# Substitutions in a nanobody designed against a bacterial DUF3820 family protein

Target, the DUF3820 family protein: MSHDTFNPCIESFGDPGELLELATARMPFGKYQGSLLIDLPEPYVVWFANNGFPDGKLGMMLQTVHTIKVNGLEYLFEPLRKWKG

Starting nanobody (VHH): QVQLQESGGGLVQAGGSLRLSCTTSGRTSGILAVSWFRQAPGEEREFVGAILVYLGYPYYADSVKGRFTISRDNAKNTFYLQMNSLKTEDTAVYYCAAHRILRSRGGPGSLSYWGQGTQVTVSS

Predicted starting complex, target first:
């Protein structure tokens, strides 16, 4: 039984372009319109996880924010807030 | 799978310095960040600092800012924690951790890998 099943189709998040987009993207609608995605309250992001993320790039970024928040990695947002590209 | 090994711990007098190393091996591509934590007996694990690997940009907890520096050897998968102006309150087991965020068809997930820790003891 092979342990190389860590799915070679899974892509790691974190190249510089993705980091810049995540660090600067703002919520385009809803209760927190205009807020940075990384500043969204966890319950709001969890709501999307339970009800469906938007399609496209916004949805991917919200999924990433959700993953960081629910896995206790929010301290990584601080370097992102300070980094301007 | 990623393996991490800390080294460089030891006994040092207050005001002194130590440099810890965190060597990463195995499947190290795609690591988002390497973090340092510490834990004193009877206390919860405390964040010390982190570095975003692709950016080389470090971030520190307020309690160590200005005294500790995180860096990376670009030629190797080794990360350093330079600890200066050490205080007795810095006594702890220090851990490095590597973090990866994975994207899959079912949505993103995360993986965190931890070293075994290295003891730092700061005597007065």
């Amino acid at each position: 039984m092979s342990h190389d099943t860590f799915n070679p189709c899974i892509e790691s998040f974190g190249d510089p372009g993705e980091l810049l987009e995540l660090a600067t993207a703002r919520m385009p609608f809803g209760k927190y319109q205009g807020s940075l995605l990384i500043d969204l309250p966890e319950p709001y992001v969890v709501w999307f996880a339970n009800n469906g993320f938007p399609d496209g790039k916004l949805g991917m970024m919200l999924q990433t924010v959700h993953t960081i928040k629910v896995n206790g990695l929010e301290y990584l947002f601080e370097p992102l807030r300070k980094w301007k590209g | 799978q990623v393996q991490l090994q800390e080294s460089g711990g030891g006994l040092v007098q207050a005001g002194g310095s130590l440099r810890l190393s965190c060597t990463t091996s195995g499947r190290t591509s795609g690591i988002l960040a390497v973090s340092w934590f510490r834990q004193a007996p009877g206390e919860e694990r405390e964040f010390v600092g982190a570095i975003l690997v692709y950016l080389g940009y470090p971030y520190y907890a307020d309690s160590v800012k200005g005294r500790f520096t995180i860096s990376r050897d670009n030629a190797k998968n080794t990360f350093y924690l330079q600890m200066n102006s050490l205080k007795t309150e810095d006594t702890a087991v220090y851990y490095c951790a590597a973090h990866r965020i994975l994207r899959s068809r079912g949505g993103p997930g995360s993986l965190s890998y931890w070293g075994q820790g290295t003891q730092v003891t700061v005597s007065s």

The modelled site comprised a target loop, C9 to D15, and helical surfaces around P16 to L19 and M60 to W83. The binder's CDR3 paired backbone to backbone with the loop, while CDR2 covered target P16, P79 and their neighbours. Target Y75 lay against binder S35, F37, F47 and A50 and was hydrogen-bonded to binder S35 and H99.

All structures and binding effects described here were computed and would need experimental confirmation. Each variant was compared with the baseline, the best design up to that point. Residues are numbered sequentially along each chain, without an antibody numbering scheme.

## Variant 1: I101L

Variant I101L behaved in the predictions as a compromised binder and was not kept. In CDR3, I101 had packed against target F13, T67 and I68, with its backbone hydrogen-bonded to that of F13. The leucine variant could not be placed reliably. Because the two residues are alike in size and hydrophobicity, the shape of β-branched isoleucine may have mattered.

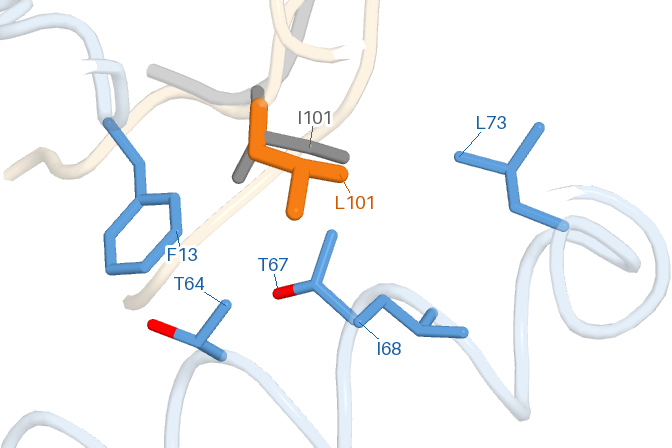
I101L, with the old side chain in gray, the new one in orange, and target F13, T64, T67, I68 and L73 in blue. Only one of the repeated predictions is pictured each time, with dashes for its possible hydrogen bonds; the text follows the consensus of the predictions, so the two can differ.

## Variant 2: R103L

Carrying R103L, the nanobody was predicted to bind worse than the baseline, which stayed in place. This CDR3 arginine had formed a salt bridge with target E18 and a main-chain hydrogen bond with target E11. Leucine lacks its reach and polar tip, a possible cause of the decline, although the variant's binding geometry was uncertain.

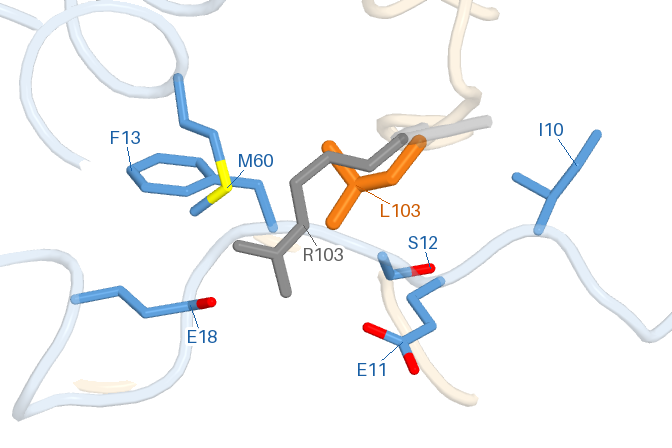
R103L laid onto the earlier design's pose, with target E11, F13, E18 and M60.

## Variant 3: R103Y

In this binder, R103Y reduced predicted binding and was set aside. No dependable arrangement emerged to show what became of the contacts with target E11 and E18. Tyrosine can form hydrogen bonds, but its rigid, neutral ring was probably a poor substitute for a flexible, charged chain.

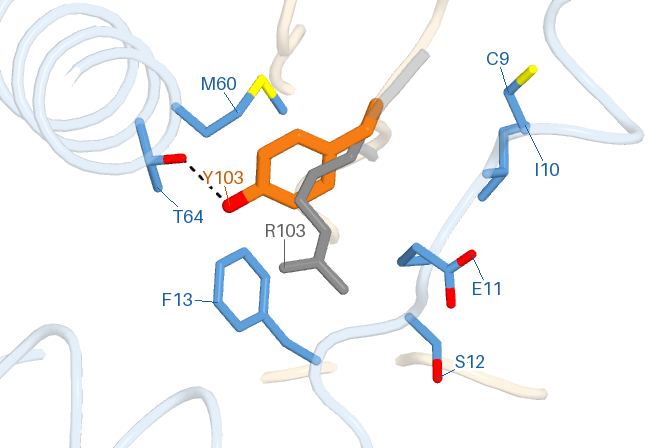
R103Y beside target residues C9 to F13, M60 and T64.

## Variant 4: P108V

P108V was expected to leave the nanobody better able to bind the target, and it entered the baseline. Valine at this CDR3 position kept proline's packing against target Q63 and T67 and added a backbone hydrogen bond to T67, while binder I101 lost its contact with T67. Replacing proline frees a backbone NH and relaxes the ring's constraint on the loop, either of which could have allowed the new bond.

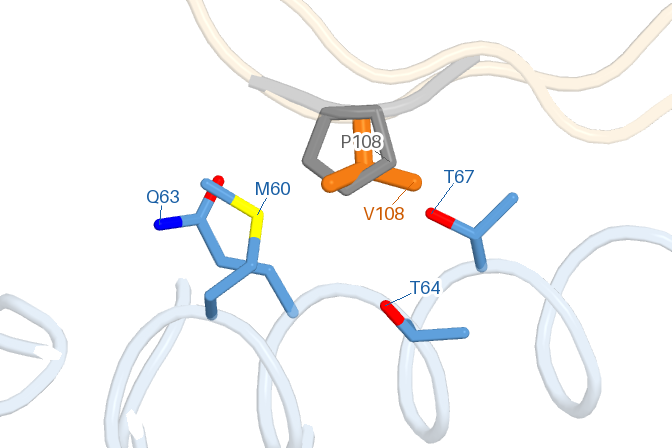
P108V with target M60, Q63, T64 and T67.

## Variant 5: L32N

After L32N, the modelled interface was plausibly far less stable, and leucine was retained. In CDR1, L32 had rested against target F13 and F77, whereas the variant had no well-defined placement. Asparagine's amide is costly to strip of water and would probably have found little compensation among these aromatic rings.

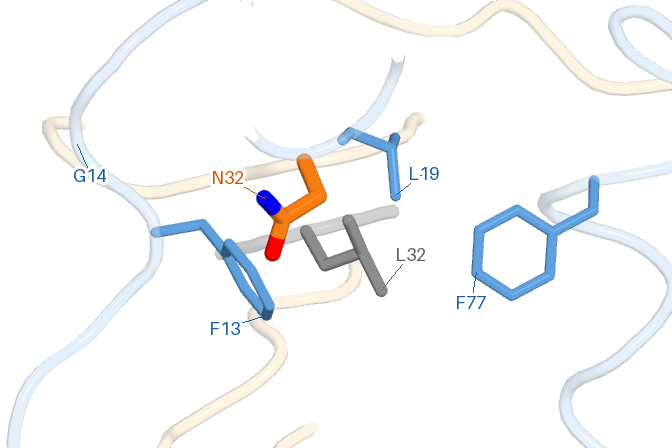
L32N with target F13, G14, L19 and F77.

## Variant 6: L102M

Variant L102M was computed to be about equivalent to the baseline as a binder and was not adopted. Both leucine and methionine at this CDR3 position lay against target I10 and S12. In this background, either nonpolar chain apparently covered that part of the loop adequately.

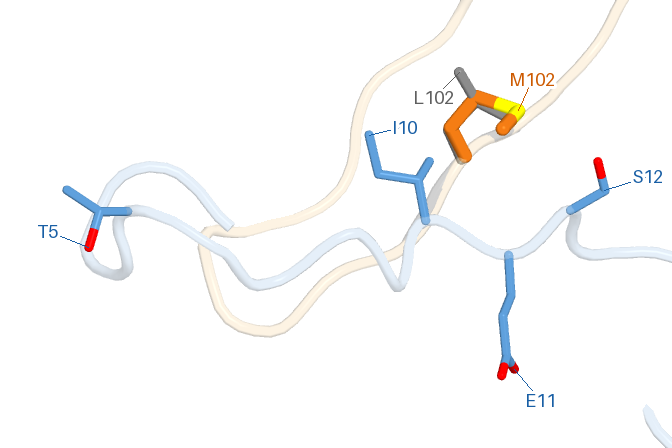
L102M near target T5, I10, E11 and S12.

## Variant 7: R103Y

Carrying R103Y, now alongside P108V, the nanobody was predicted to bind far worse than the baseline, so arginine stayed. Here R103 had packed against target F13 and M60 as well as bonding to E11 and E18. The tyrosine variant again lacked a trustworthy pose. Arginine's closer fit in this background may explain the larger penalty.

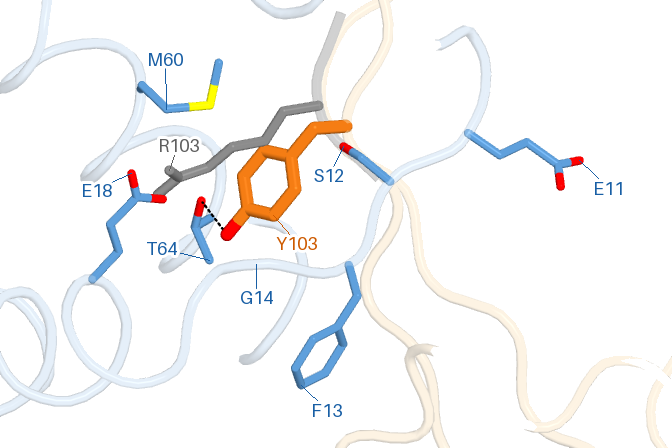
R103Y with target E11, F13, E18, M60 and T64.

## Variant 8: I101L

In the P108V binder, I101L sharply reduced predicted binding and was again discarded. I101 had retained its backbone pairing with target F13 and its packing on F13 and I68, while the leucine variant's contacts could not be established. A decline in both backgrounds suggested that this hydrophobic patch was sensitive to where the side chain branches.

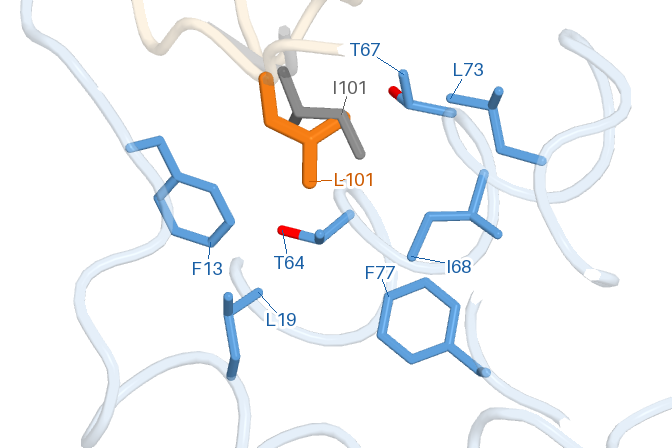
I101L among target F13, L19, T67, I68, L73 and F77.

## Variant 9: Y57I

Y57I was expected to leave the nanobody much better able to bind, making P108V+Y57I the baseline. This CDR2 position packed against target P79 and W83 both before and after substitution, so a change of partners did not explain the gain. A compact aliphatic side chain may have fitted the proline and indole rings better than a bulky phenol.

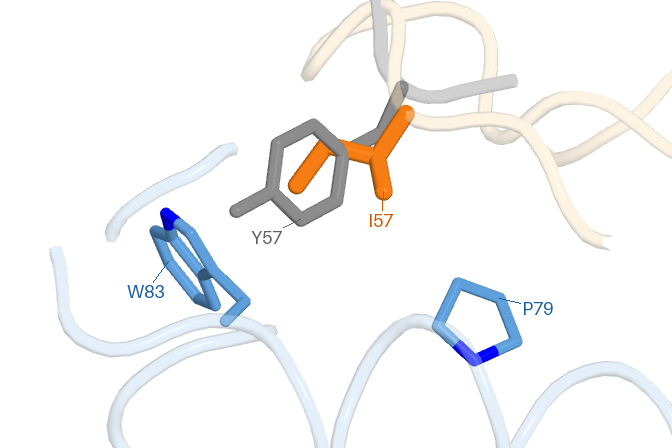
Y57I beside target P79 and W83.

## Variant 10: S110G

The computed interface after S110G was plausibly about as stable as before, and the baseline was unchanged. In CDR3, S110 had packed against and hydrogen-bonded to target N71, whereas glycine only grazed target T67 and N71. The bond probably contributed little, as is common when water can satisfy the same groups.

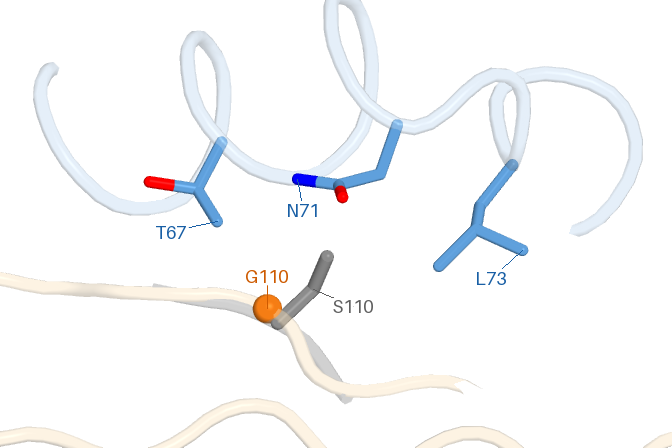
S110G with target T67, N71 and L73.

## Variant 11: L32M

Variant L32M behaved as a weaker binder in the modelling and was dropped. Methionine preserved the contact with target F13, although binder S110 no longer packed against target N71. The penalty was smaller than for asparagine in the earlier background, consistent with a position that favored nonpolar residues and suited leucine's shape best of those tried.

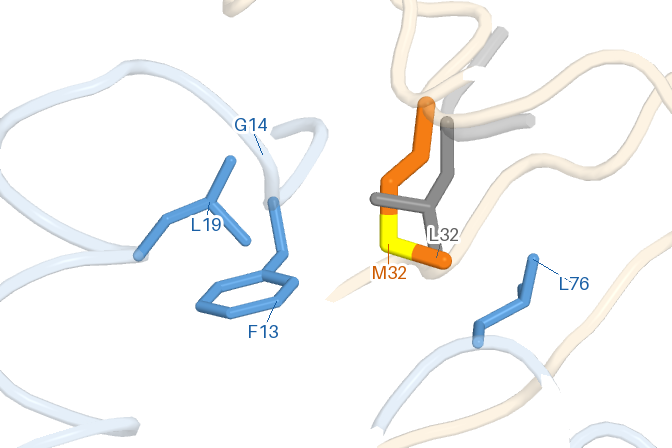
L32M with target F13, G14, L19 and L76.

## Variant 12: G109I

Carrying G109I, the nanobody was predicted to bind better, and the baseline became P108V+Y57I+G109I. Like glycine, isoleucine at this CDR3 position made only marginal contact with target T67. Elsewhere, binder R103 lost its salt bridge to target E18, and binder S110 its hydrogen bond to target N71. The contacts did not explain the improvement, though replacing glycine might have stiffened the loop usefully.

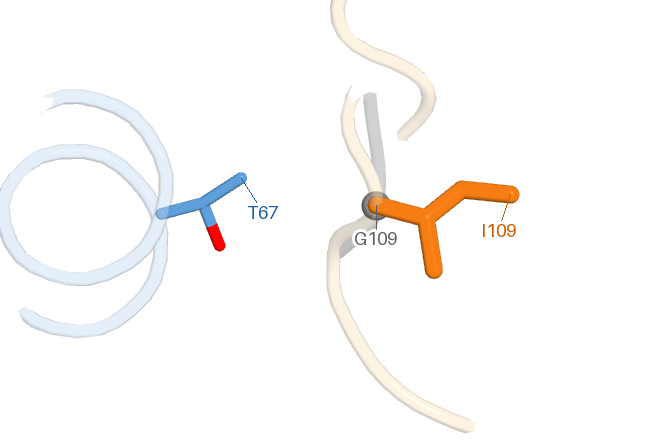
G109I beside target T67.

## Variant 13: R100T

In this binder, R100T greatly reduced computed binding and was rejected. In CDR3, R100 had merely brushed target S12, yet the threonine variant could not be positioned with confidence. So slight a contact did not account for the loss, and arginine may instead have supported the conformation of CDR3.

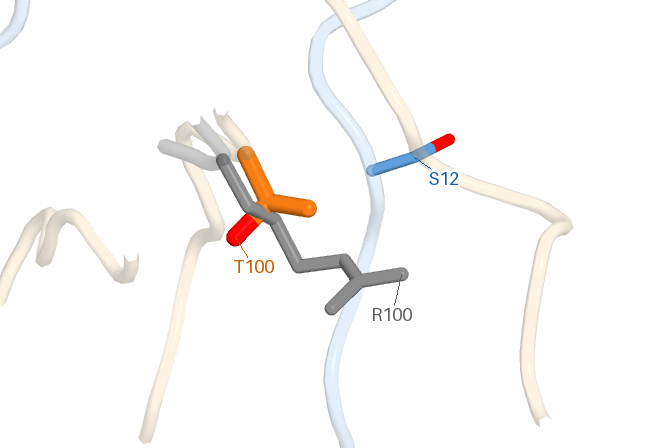
R100T beside target S12.

## Variant 14: R105H

R105H was expected to leave the nanobody about as able to bind as before and was not carried forward. Arginine and histidine alike scarcely reached target C9. This CDR3 position seemed peripheral, with little dependence on arginine's length or charge.

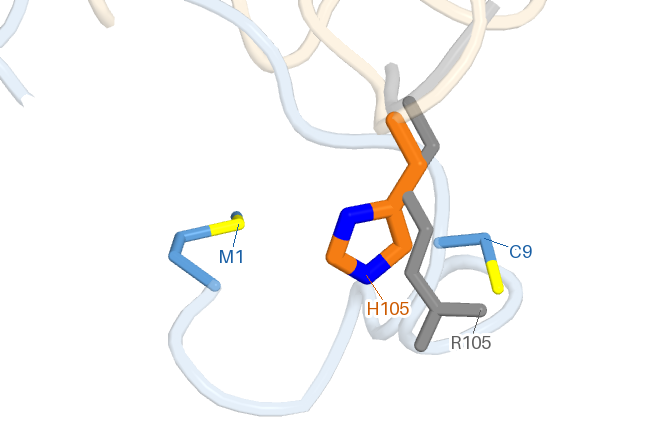
R105H near target M1 and C9.

## Variant 15: L102M

With L102M added to P108V+Y57I+G109I, the predicted interface was plausibly far less stable, and leucine remained. Methionine kept the packing against target I10 and S12 and also reached E11, so the contacts offered no clear explanation. Since the same substitution had been neutral before Y57I and G109I, its effect appeared to depend on the background.

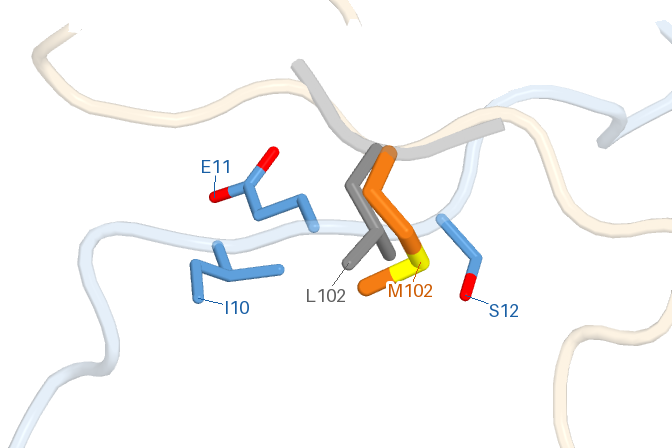
L102M with target I10, E11 and S12.

## Variant 16: R103T

Variant R103T was modelled as a severely compromised binder and was not kept. In this baseline, arginine had paired with the backbone of target E11, packed against F13 and M60, and hydrogen-bonded to T64. Threonine kept the pairing and the M60 contact and added a side-chain hydrogen bond to the E11 backbone, while binder S110 regained its bond to target N71. These gains apparently could not offset the shorter chain's failure to reach target F13 and T64.

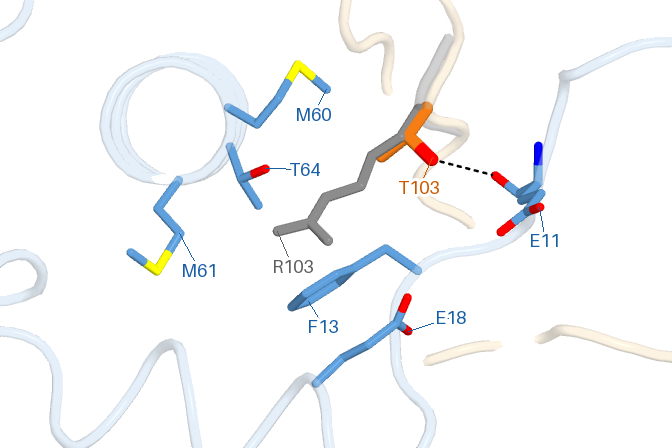
R103T with target E11, F13, E18, M60, M61 and T64.

## Y57I+P108V+G109I

The best design overall carried Y57I+P108V+G109I. It was predicted to bind far better than the starting nanobody, and its interface was modelled with confidence.

Final sequence: QVQLQESGGGLVQAGGSLRLSCTTSGRTSGILAVSWFRQAPGEEREFVGAILVYLGIPYYADSVKGRFTISRDNAKNTFYLQMNSLKTEDTAVYYCAAHRILRSRGGVISLSYWGQGTQVTVSS

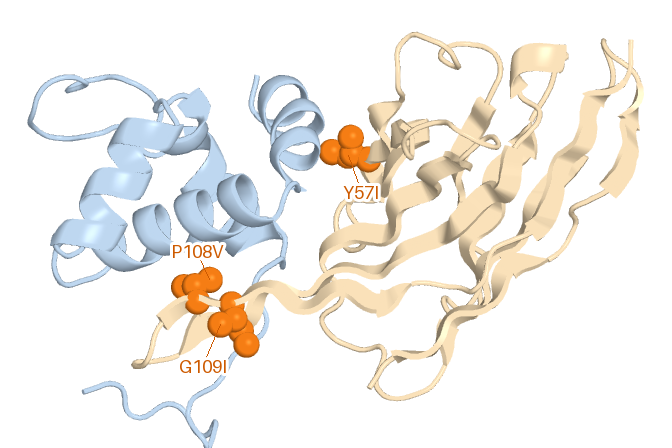
The whole final complex, with the target in pale blue, the binder in pale orange and the Y57I+P108V+G109I side chains as orange spheres.

## What the target asked of a binder

The predictions favored a CDR3 that paired with the backbone of target E11 and F13, using β-branched isoleucine at binder position 101 and arginine at 103. Arginine's reach and polar tip seemed more important than its salt bridge to target E18, which the best design lacked. Leucine was preferred at binder position 32, against target F13, and was the safer choice at 102. Branched aliphatic residues were also favored at binder position 57, against target P79 and W83, at 108, against target Q63 and T67, and, for less evident reasons, at 109. The binder's pocket for target Y75 and the contacts of binder L52, Y54, L55 and Y59 were present in both the starting and final designs but were not probed.

Within the binder, the predictions disfavored asparagine or methionine at 32, threonine at 100, leucine at 101, and shorter or aromatic replacements at 103. They tolerated R105H and S110G. As R100T and L102M indicated, however, neither sparse contact nor neutrality in an earlier background ensured that a substitution would preserve predicted binding.